# Fitting an antibody to an HPF/RaiA family protein

One glutamine, on a helix near the target's N-terminus, sat where the two chains of the starting antibody met and formed hydrogen bonds with both. The target was an HPF/RaiA family ribosome-associated protein from Xanthomonadales, and the binder was an antibody Fv.

Target sequence: MHVGIVGRGIALTQAINAYVQRKIAGALARHRNVLESVRMRLGDLNGPKGGRDKHCVLEVRARSLRPIVVREQHADLYAAIDRAAVRMDASLTRQRERRRSLRLRSIGVGRAD

Starting design: VH: QVQLQESGAELVRPGASVKLSCKASGYTSTNYIMNWVKQRPGQGLEWIGNINTNNDEINYNQKFKDKATLTVDKSSNTAYIQLSSPTSEDSAVYYCTRLQLFGMYWGQGTTLTVSA VL: DIQLTQSPALMSASPGEKVTMTCSASSSVYALYWYQQKPRSSPKPWIYLASNLESGVPARFSGSGSGTSYSLTISSMEAEDAATYYCQQNYGNSWTFGGGTKLELK

Predicted starting complex, target first:
């Protein structure tokens, strides 16, 4: 599995790396066996002026799924990461359940689908 | 998966500068933080510093600021630690390590011996 | 700088005993890690983020804690668990290691 984290307009400290591990690894733990890559882009759109200017873009590639991309924007970088984690877990769960259902219907030749 | 492969054991004379390497194999992003750790025989672990390849930031433990120089070569995906003016106090195992999403990777360690 | 104090420095346990060792931080940390190290071997990542077992770590191990107080527990000691255990934190831009707890088989 390939993992990449890129910062733009922010310093990627060890504290940010540990927080990403805490939130993203926690959220993706039950999908671990199918993950092929996790890419994250963290940034500050407006710098020190404030507002909802922190962003997190999370891209996940998993076996037999199209890439899933989640974008979050928030005044607090850690909140953007939290929201991205929740949405990615939900999206992976939905896509994996859909893929499993399609496989089960294709194996059951002669069933209404 | 990512593996960290460190250079082989080194025997150097006091004062002869030495450069140890840590190559990441398997796919890795060129954007990572590599940490270096020292362990003297029979002693605990000491953090030397890290290098962030994303923004070229380097952080040193103050104890090692005048001893160690951390660099990276992104084209070969290799991190380096150079030790200036080695003494017997620098005889140790040197580890490279990096944080990953589901845990942490450690190299196997490089033994440096500074002859008396 | 955050200091980590591990207790005890040395302990023994018989097979089947419950083992608990502690790691205390001088101020709150958000990311605490544990390593197992055997003689002539590199440290092995053991527990990440206080409570998550690394791949291949036996289920008899657990980690807990938050803020300034953390522990590693072995529910039932086995001979292969004899090792030195280190805690580590990475709050901010630096790492700090504890001094280690050496666990011996009694």
């Amino acid at each position: 599995m390939h993992v990449g984290i890129v910062g733009r307009g922010i310093a990627l400290t060890q504290a940010i790396n540990a927080y990403v591990q805490r939130k993203i690894a926690g959220a993706l733990a039950r999908h671990r066996n199918v993950l092929e890559s996790v890419r994250m882009r963290l940034g500050d759109l407006n710098g020190p002026k404030g507002g909802r200017d922190k962003h997190c873009v999370l891209e996940v590639r998993a076996r037999s799924l199209r890439p899933i991309v989640v974008r979050e924007q928030h005044a607090d970088l850690y909140a953007a990461i939290d929201r991205a984690a929740v949405r990615m877990d939900a999206s992976l769960t939905r896509q994996r359940e859909r893929r499993r259902s399609l496989r089960l219907r294709s194996i059951g030749v002669g069933r209404a689908d | 998966q990512v593996q960290l492969q460190e250079s082989g054991a080194e025997l150097v004379r006091p004062g002869a500068s030495v450069k140890l390497s840590c190559k990441a194999s398997g796919y890795t992003s060129t954007n990572y933080i590599m940490n270096w750790v020292k362990q003297r025989p029979g002693q605990g672990l000491e953090w030397i510093g890290n290098i962030n390849t994303n923004n070229d930031e380097i952080n040193y433990n103050q104890k090692f600021k005048d001893k160690a120089t951390l660099t990276v070569d992104k084209s070969s995906n290799t991190a380096y630690i150079q030790l200036s003016s080695p003494t017997s106090e620098d005889s140790a195992v040197y580890y490279c390590t990096r944080l990953q999403l589901f845990g942490m990777y450690w190299g196997q360690g490089t033994t440096l011996t500074v002859s008396a | 700088d955050i200091q980590l104090t591990q207790s005890p420095a040395l302990m023994s346990a018989s097979p089947g005993e419950k083992v608990t060792m502690t790691c205390s931080a001088s101020s709150s940390v958000y990311a605490l890690y544990w390593y197992q190290q055997k003689p002539r071997s590199s440290p092995k990542p053991w527990i990440y983020l206080a409570s998550n077992l690394e791949s291949g770590v036996p289920a008899r191990f657990s980690g807990s804690g938050s803020g300034t107080s953390y522990s590693l527990t072995i529910s039932s000691m086995e001979a292969e668990d004899a090792a030195t255990y280190y805690c580590q934190q990475n709050y901010g831009n630096s790492w700090t290691f504890g001094g280690g707890t050496k666990l011996e088989l009694k």

The structures were modeled, so every effect on binding is a prediction rather than a measurement. Residues are numbered sequentially along each chain, not by an antibody convention.

That glutamine was target Gln14. While light-chain CDR-L3 and several heavy-chain residues gathered around it, heavy-chain CDR-H3 reached farther along the helix, toward target Gln21 and Ala25. Each variant was made from, and compared with, the best design so far, called the baseline.

## The CDR-H3 loop

Heavy-chain F102D replaced a phenylalanine that rested against target Met1, Ala25, Leu28, Ala29, Arg32 and Leu35. Compared with the baseline, the binder carrying it showed a large loss of predicted affinity, and Phe102 stayed.

The variant could not be placed reliably on the target, so its contacts were unknown. The patch was mostly nonpolar, and burying a short, charged aspartate there probably cost more than target Arg32 could repay.

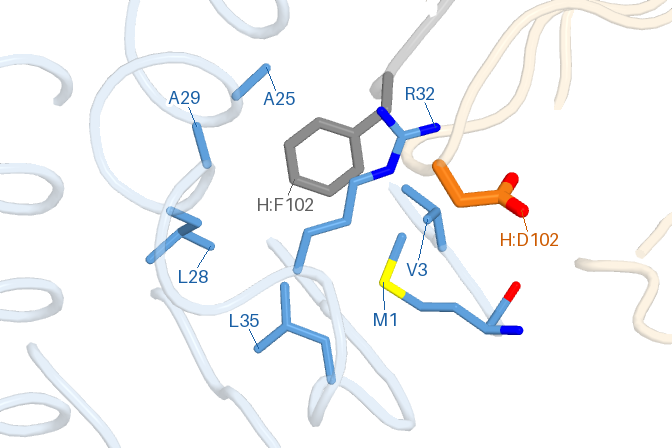
Heavy-chain F102D overlaid on the baseline pose, with the old side chain in gray, the new one in orange, and target residues including Ala25, Leu28, Arg32 and Leu35 in blue. Dashes in these pictures mark polar contacts in a single prediction; the discussion ignores those that don't recur across predictions.

Heavy-chain Q100E put a charge on a residue whose backbone had hydrogen-bonded to target Gln21. In the modeled complex, this variant bound far more favorably, and it became the baseline.

Glu100 itself only grazed target Gln21, but the pose shifted. On the heavy chain, Asn50 gained a hydrogen bond to target Gln14, Leu99 moved from target Asn17 to Arg22, and Leu101 settled against target Gln21. Heavy-chain Asn31 and Asn52 let go of target Val6 and Leu12, respectively. The benefit may have come from this reseating, since the glutamate's own contact did not explain it.

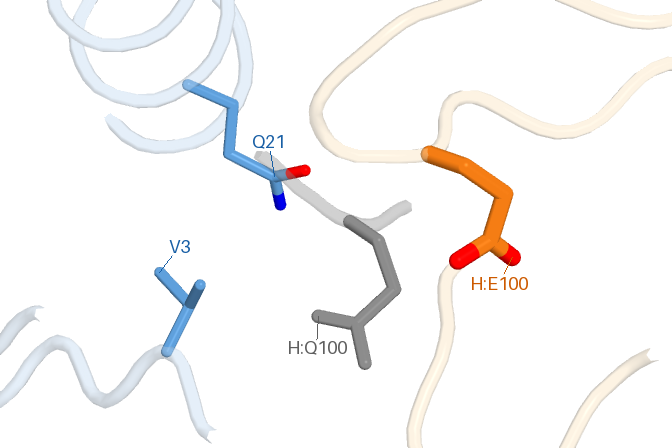
Heavy-chain Q100E beside target Val3 and Gln21.

Heavy-chain F102W enlarged a ring that, in the shifted pose, touched target Met1, Ala25 and Arg32. As a result, predicted affinity rose, and Trp102 joined Glu100 in the baseline.

The tryptophan lay against target Ala25, Ala29, Arg32 and Leu35. Its broader ring likely covered more of the nonpolar surface, a preference that would also account for the aspartate result.

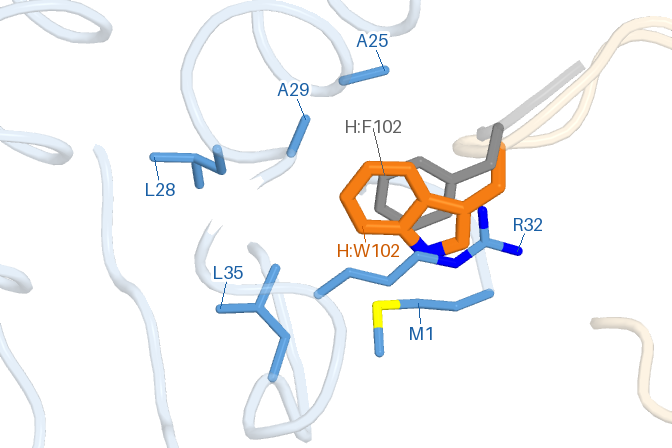
Heavy-chain F102W with target Met1, Ala25, Ala29, Arg32 and Leu35.

## The CDR-L1 tyrosines and heavy-chain position 101

Light-chain Y33R replaced a tyrosine in glancing contact with target Ala18, Tyr19 and Arg22. With this substitution, the binder was expected to bind less tightly, and the tyrosine was kept.

The arginine retained only a faint contact with target Ala18. A positive charge near target Arg22 may have been unfavorable, or the ring may have helped support the neighboring loops.

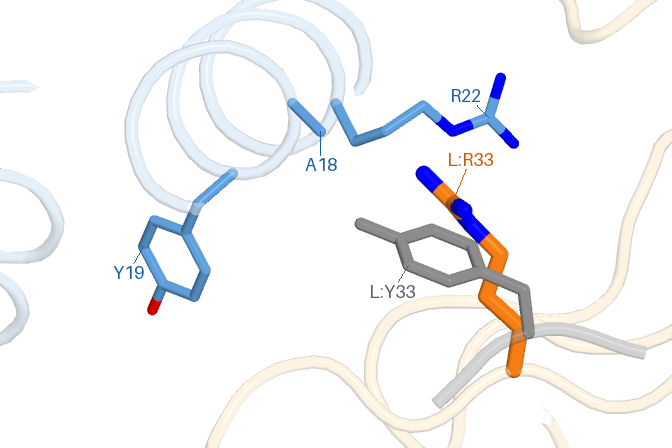
Light-chain Y33R near target Ala18, Tyr19 and Arg22.

Heavy-chain L101G removed the side chain of a leucine that nestled among target Met1, Gln21, Ile24 and Ala25 and shared a backbone hydrogen bond with Met1. The change was predicted to leave a much poorer binder, so the baseline stood.

No dependable pose emerged. Glycine presumably left a nonpolar space empty and made the loop more flexible.

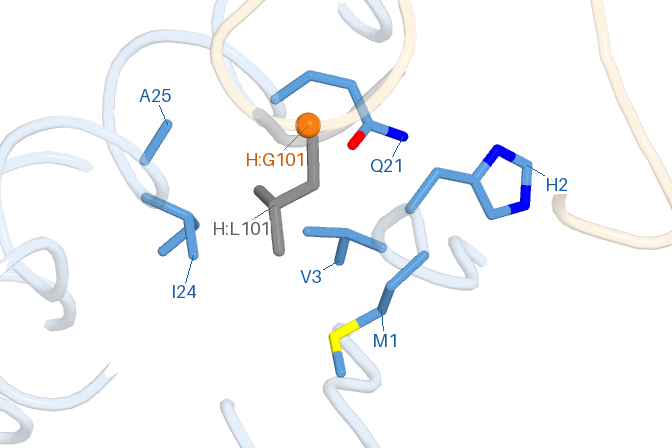
Heavy-chain L101G overlaid on the baseline pose, with target Met1, Gln21, Ile24 and Ala25.

Light-chain Y30F took the hydroxyl off a tyrosine that leaned on target Tyr78. The variant was predicted to keep about the baseline's affinity and was not carried forward.

The phenylalanine touched target Tyr19 as well as Tyr78, and the backbone of heavy-chain Leu101 gained a hydrogen bond to target Gln21. These additions brought no clear benefit. The ring alone seemed enough at this position.

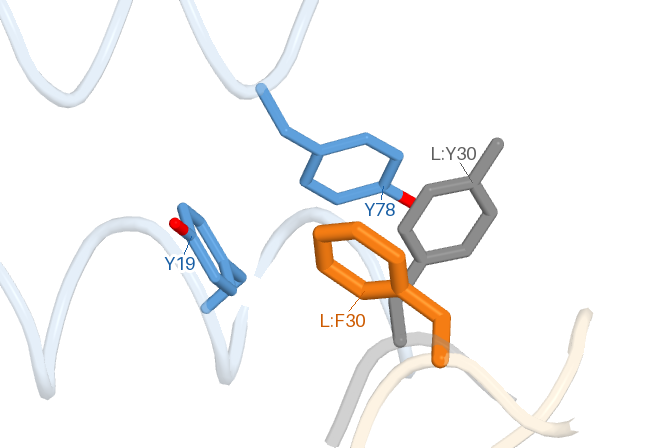
Light-chain Y30F with target Tyr19 and Tyr78.

Heavy-chain L101A trimmed the leucine lying against target Met1, Gln21, Ile24 and Ala25 down to a methyl side chain. Relative to the baseline, this binder showed a loss of computed affinity and was set aside.

Ala101 made a backbone hydrogen bond to target Arg22 but lost the leucine's packing, and heavy-chain Trp102 slipped off target Leu35. The penalty was milder than with glycine, perhaps because alanine restrained the loop better while still leaving the space unfilled.

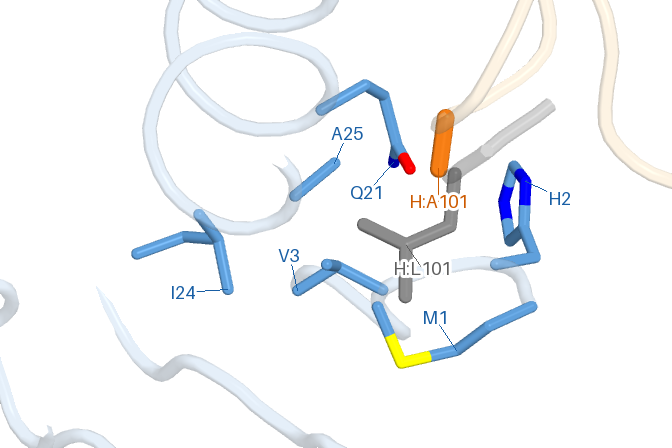
Heavy-chain L101A with target Met1, Val3, Gln21, Ile24 and Ala25.

Heavy-chain L101N swapped the same leucine, beside target Met1 and Ile24, for a polar residue of similar size. In the models, the variant bound far less favorably, and Leu101 remained.

Its position on the target was too uncertain to assign contacts. Size alone was apparently insufficient: an amide buried among hydrocarbon side chains gives up hydrogen bonds to water and gets little in return.

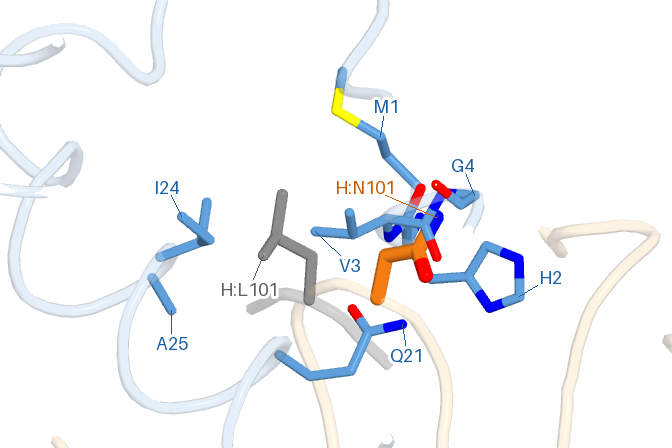
Heavy-chain L101N overlaid on the baseline pose, near target Met1, Val3, Gln21 and Ile24.

Heavy-chain L101I moved the branch point of the side chain that met target Met1, Gln21, Ile24 and Ala25. Predicted affinity was essentially neither gained nor lost, and the baseline kept its leucine.

Isoleucine touched target Met1, Val3, Gln21 and Ala25, without the backbone hydrogen bond to Met1. This suggested that nonpolar bulk mattered more than that bond or the exact branching.

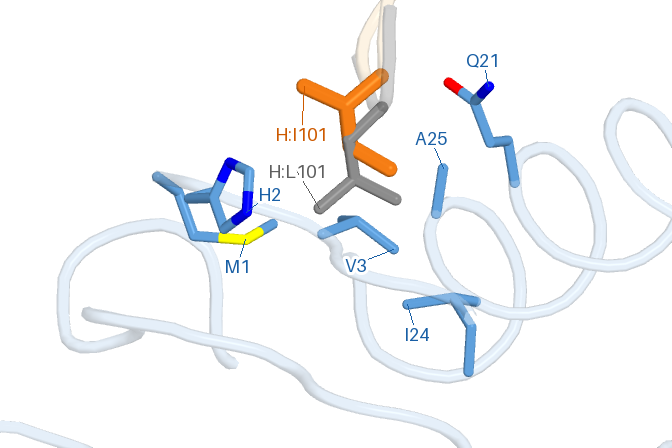
Heavy-chain L101I among target Met1, Val3, Gln21, Ile24 and Ala25.

## Light-chain CDR-L2 and CDR-L3

Light-chain E54D shortened a glutamate that formed a salt bridge with target Arg22. With the aspartate, the binder was expected to bind about as tightly, and Glu54 stayed.

Asp54 made the same salt bridge. The long, flexible target arginine could probably reach either acid.

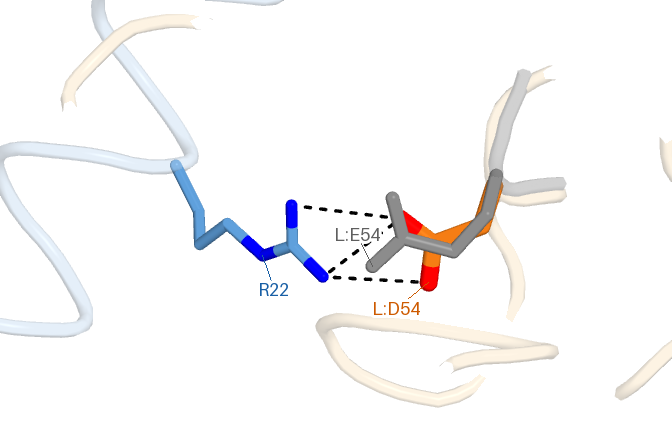
Light-chain E54D beside target Arg22.

Light-chain Y91P replaced a tyrosine that only brushed target Ala15. It was predicted to leave binding roughly unchanged and was not adopted.

The proline made no lasting contact with the target. There had been little to lose, and the loop apparently tolerated the more constrained backbone.

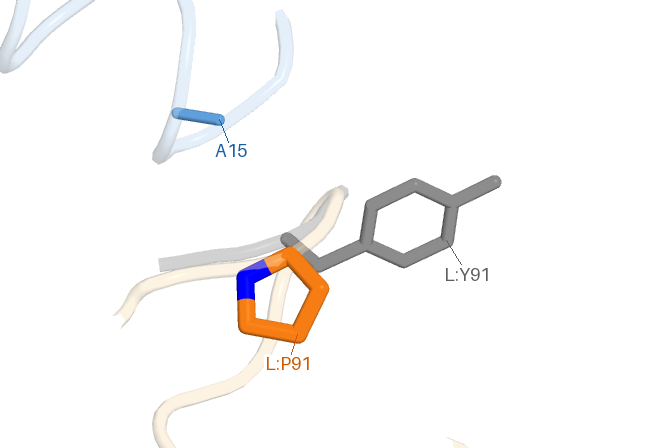
Light-chain Y91P near target Ala15.

## Heavy-chain contacts along the target helix

Heavy-chain I33T, in CDR-H1, changed an isoleucine that pressed against target Gln14 and Asn17. The variant was predicted to lose a great deal of affinity, so Ile33 was retained.

Threonine scarcely reached target Gln14, which also lost its hydrogen bond with heavy-chain Asn35 and its packing against light-chain Trp95. The larger isoleucine likely held the glutamine in place for those partners, which would explain how a small substitution affected both chains.

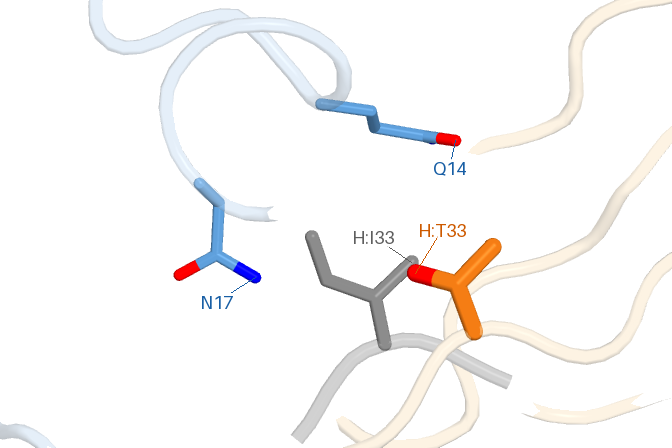
Heavy-chain I33T with target Gln14 and Asn17.

Heavy-chain L101F introduced an aromatic ring where leucine had contacted target Met1, Gln21, Ile24 and Ala25. Compared with the baseline, the binder carrying it showed a gain in predicted affinity and became the new baseline.

Phe101 kept those neighbors and also reached target Val3, Val38 and Met40 on the strands, while heavy-chain Trp102 picked up target Leu28. The ring seemed to fill a hydrophobic pocket between helix and sheet more completely. That fitted the predicted order at this position: glycine and asparagine lowest, then alanine, then leucine and isoleucine, then phenylalanine.

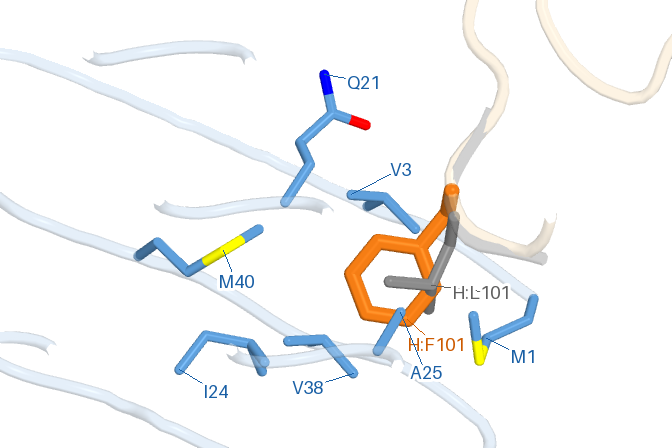
Heavy-chain L101F with target Met1, Val3, Ile24, Val38 and Met40.

## The CDR-L3 backbone

Light-chain G92D added an acidic side chain to a glycine whose backbone hydrogen-bonded to the backbones of target Gln14 and Ala15. The modeled variant bound about as favorably as the baseline, which was left as it was.

Asp92 preserved those hydrogen bonds, probably because they required no particular side chain.

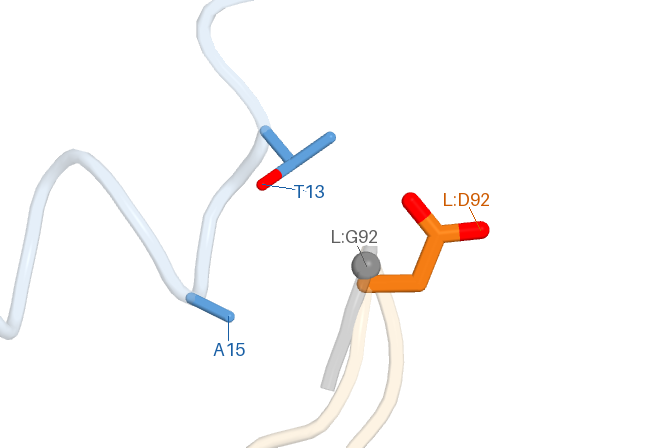
Light-chain G92D near target Thr13 and Ala15.

Light-chain G92Q put a longer, neutral side chain on the same glycine, the backbone partner of target Gln14 and Ala15. Computed affinity neither rose nor fell appreciably, and Gly92 was kept.

The backbone pairing again survived. Like the aspartate, the new side chain appeared to have room but nothing useful to add.

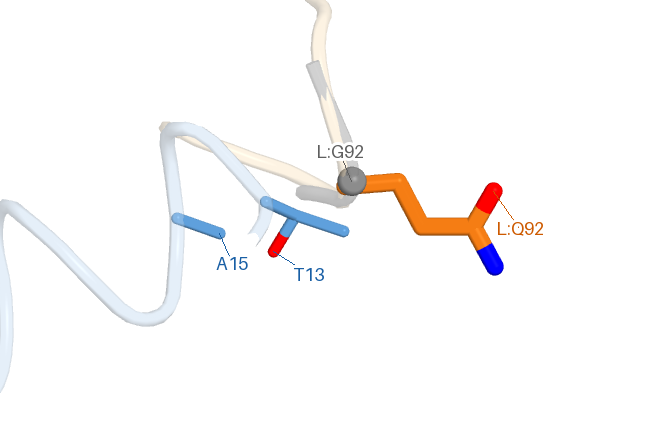
Light-chain G92Q beside target Thr13 and Ala15.

## The interface as a whole

The best design carried heavy-chain Q100E + L101F + F102W with an unchanged light chain. It had a confidently modeled interface and was predicted to bind far better than the starting antibody.

Final design: VH: QVQLQESGAELVRPGASVKLSCKASGYTSTNYIMNWVKQRPGQGLEWIGNINTNNDEINYNQKFKDKATLTVDKSSNTAYIQLSSPTSEDSAVYYCTRLEFWGMYWGQGTTLTVSA VL: DIQLTQSPALMSASPGEKVTMTCSASSSVYALYWYQQKPRSSPKPWIYLASNLESGVPARFSGSGSGTSYSLTISSMEAEDAATYYCQQNYGNSWTFGGGTKLELK

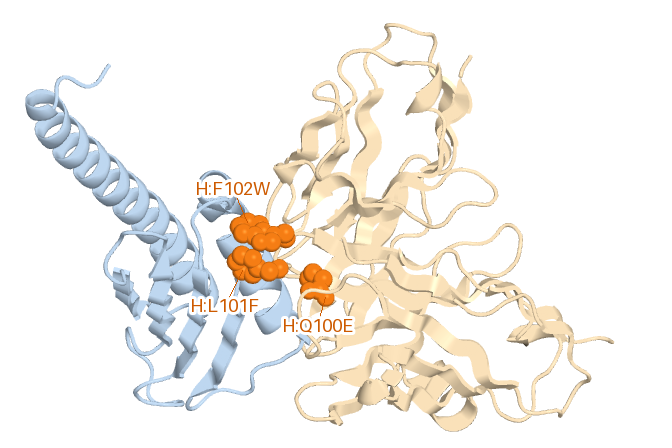
The whole final complex, with the target in pale blue, the binder in pale orange, and the side chains of heavy-chain Q100E + L101F + F102W as orange spheres.

The predictions favored large aromatic side chains in CDR-H3: phenylalanine at heavy-chain 101 to reach target Val3, Ile24, Val38 and Met40, and tryptophan at 102 to cover the patch from target Ala25 to Leu35. They also favored glutamate at heavy-chain 100, possibly through its effect on the pose, and isoleucine at heavy-chain 33 against target Gln14.

On the light chain, the models accepted either acid at position 54 opposite target Arg22, and tyrosine or phenylalanine at 30 against target Tyr78. Light-chain 91 tolerated proline, and 92 kept its backbone pairing with every residue tried. The choices predicted to weaken binding, and so the ones to avoid, were small or polar residues at heavy-chain 101, aspartate at heavy-chain 102, threonine at heavy-chain 33, and arginine in place of light-chain Tyr33.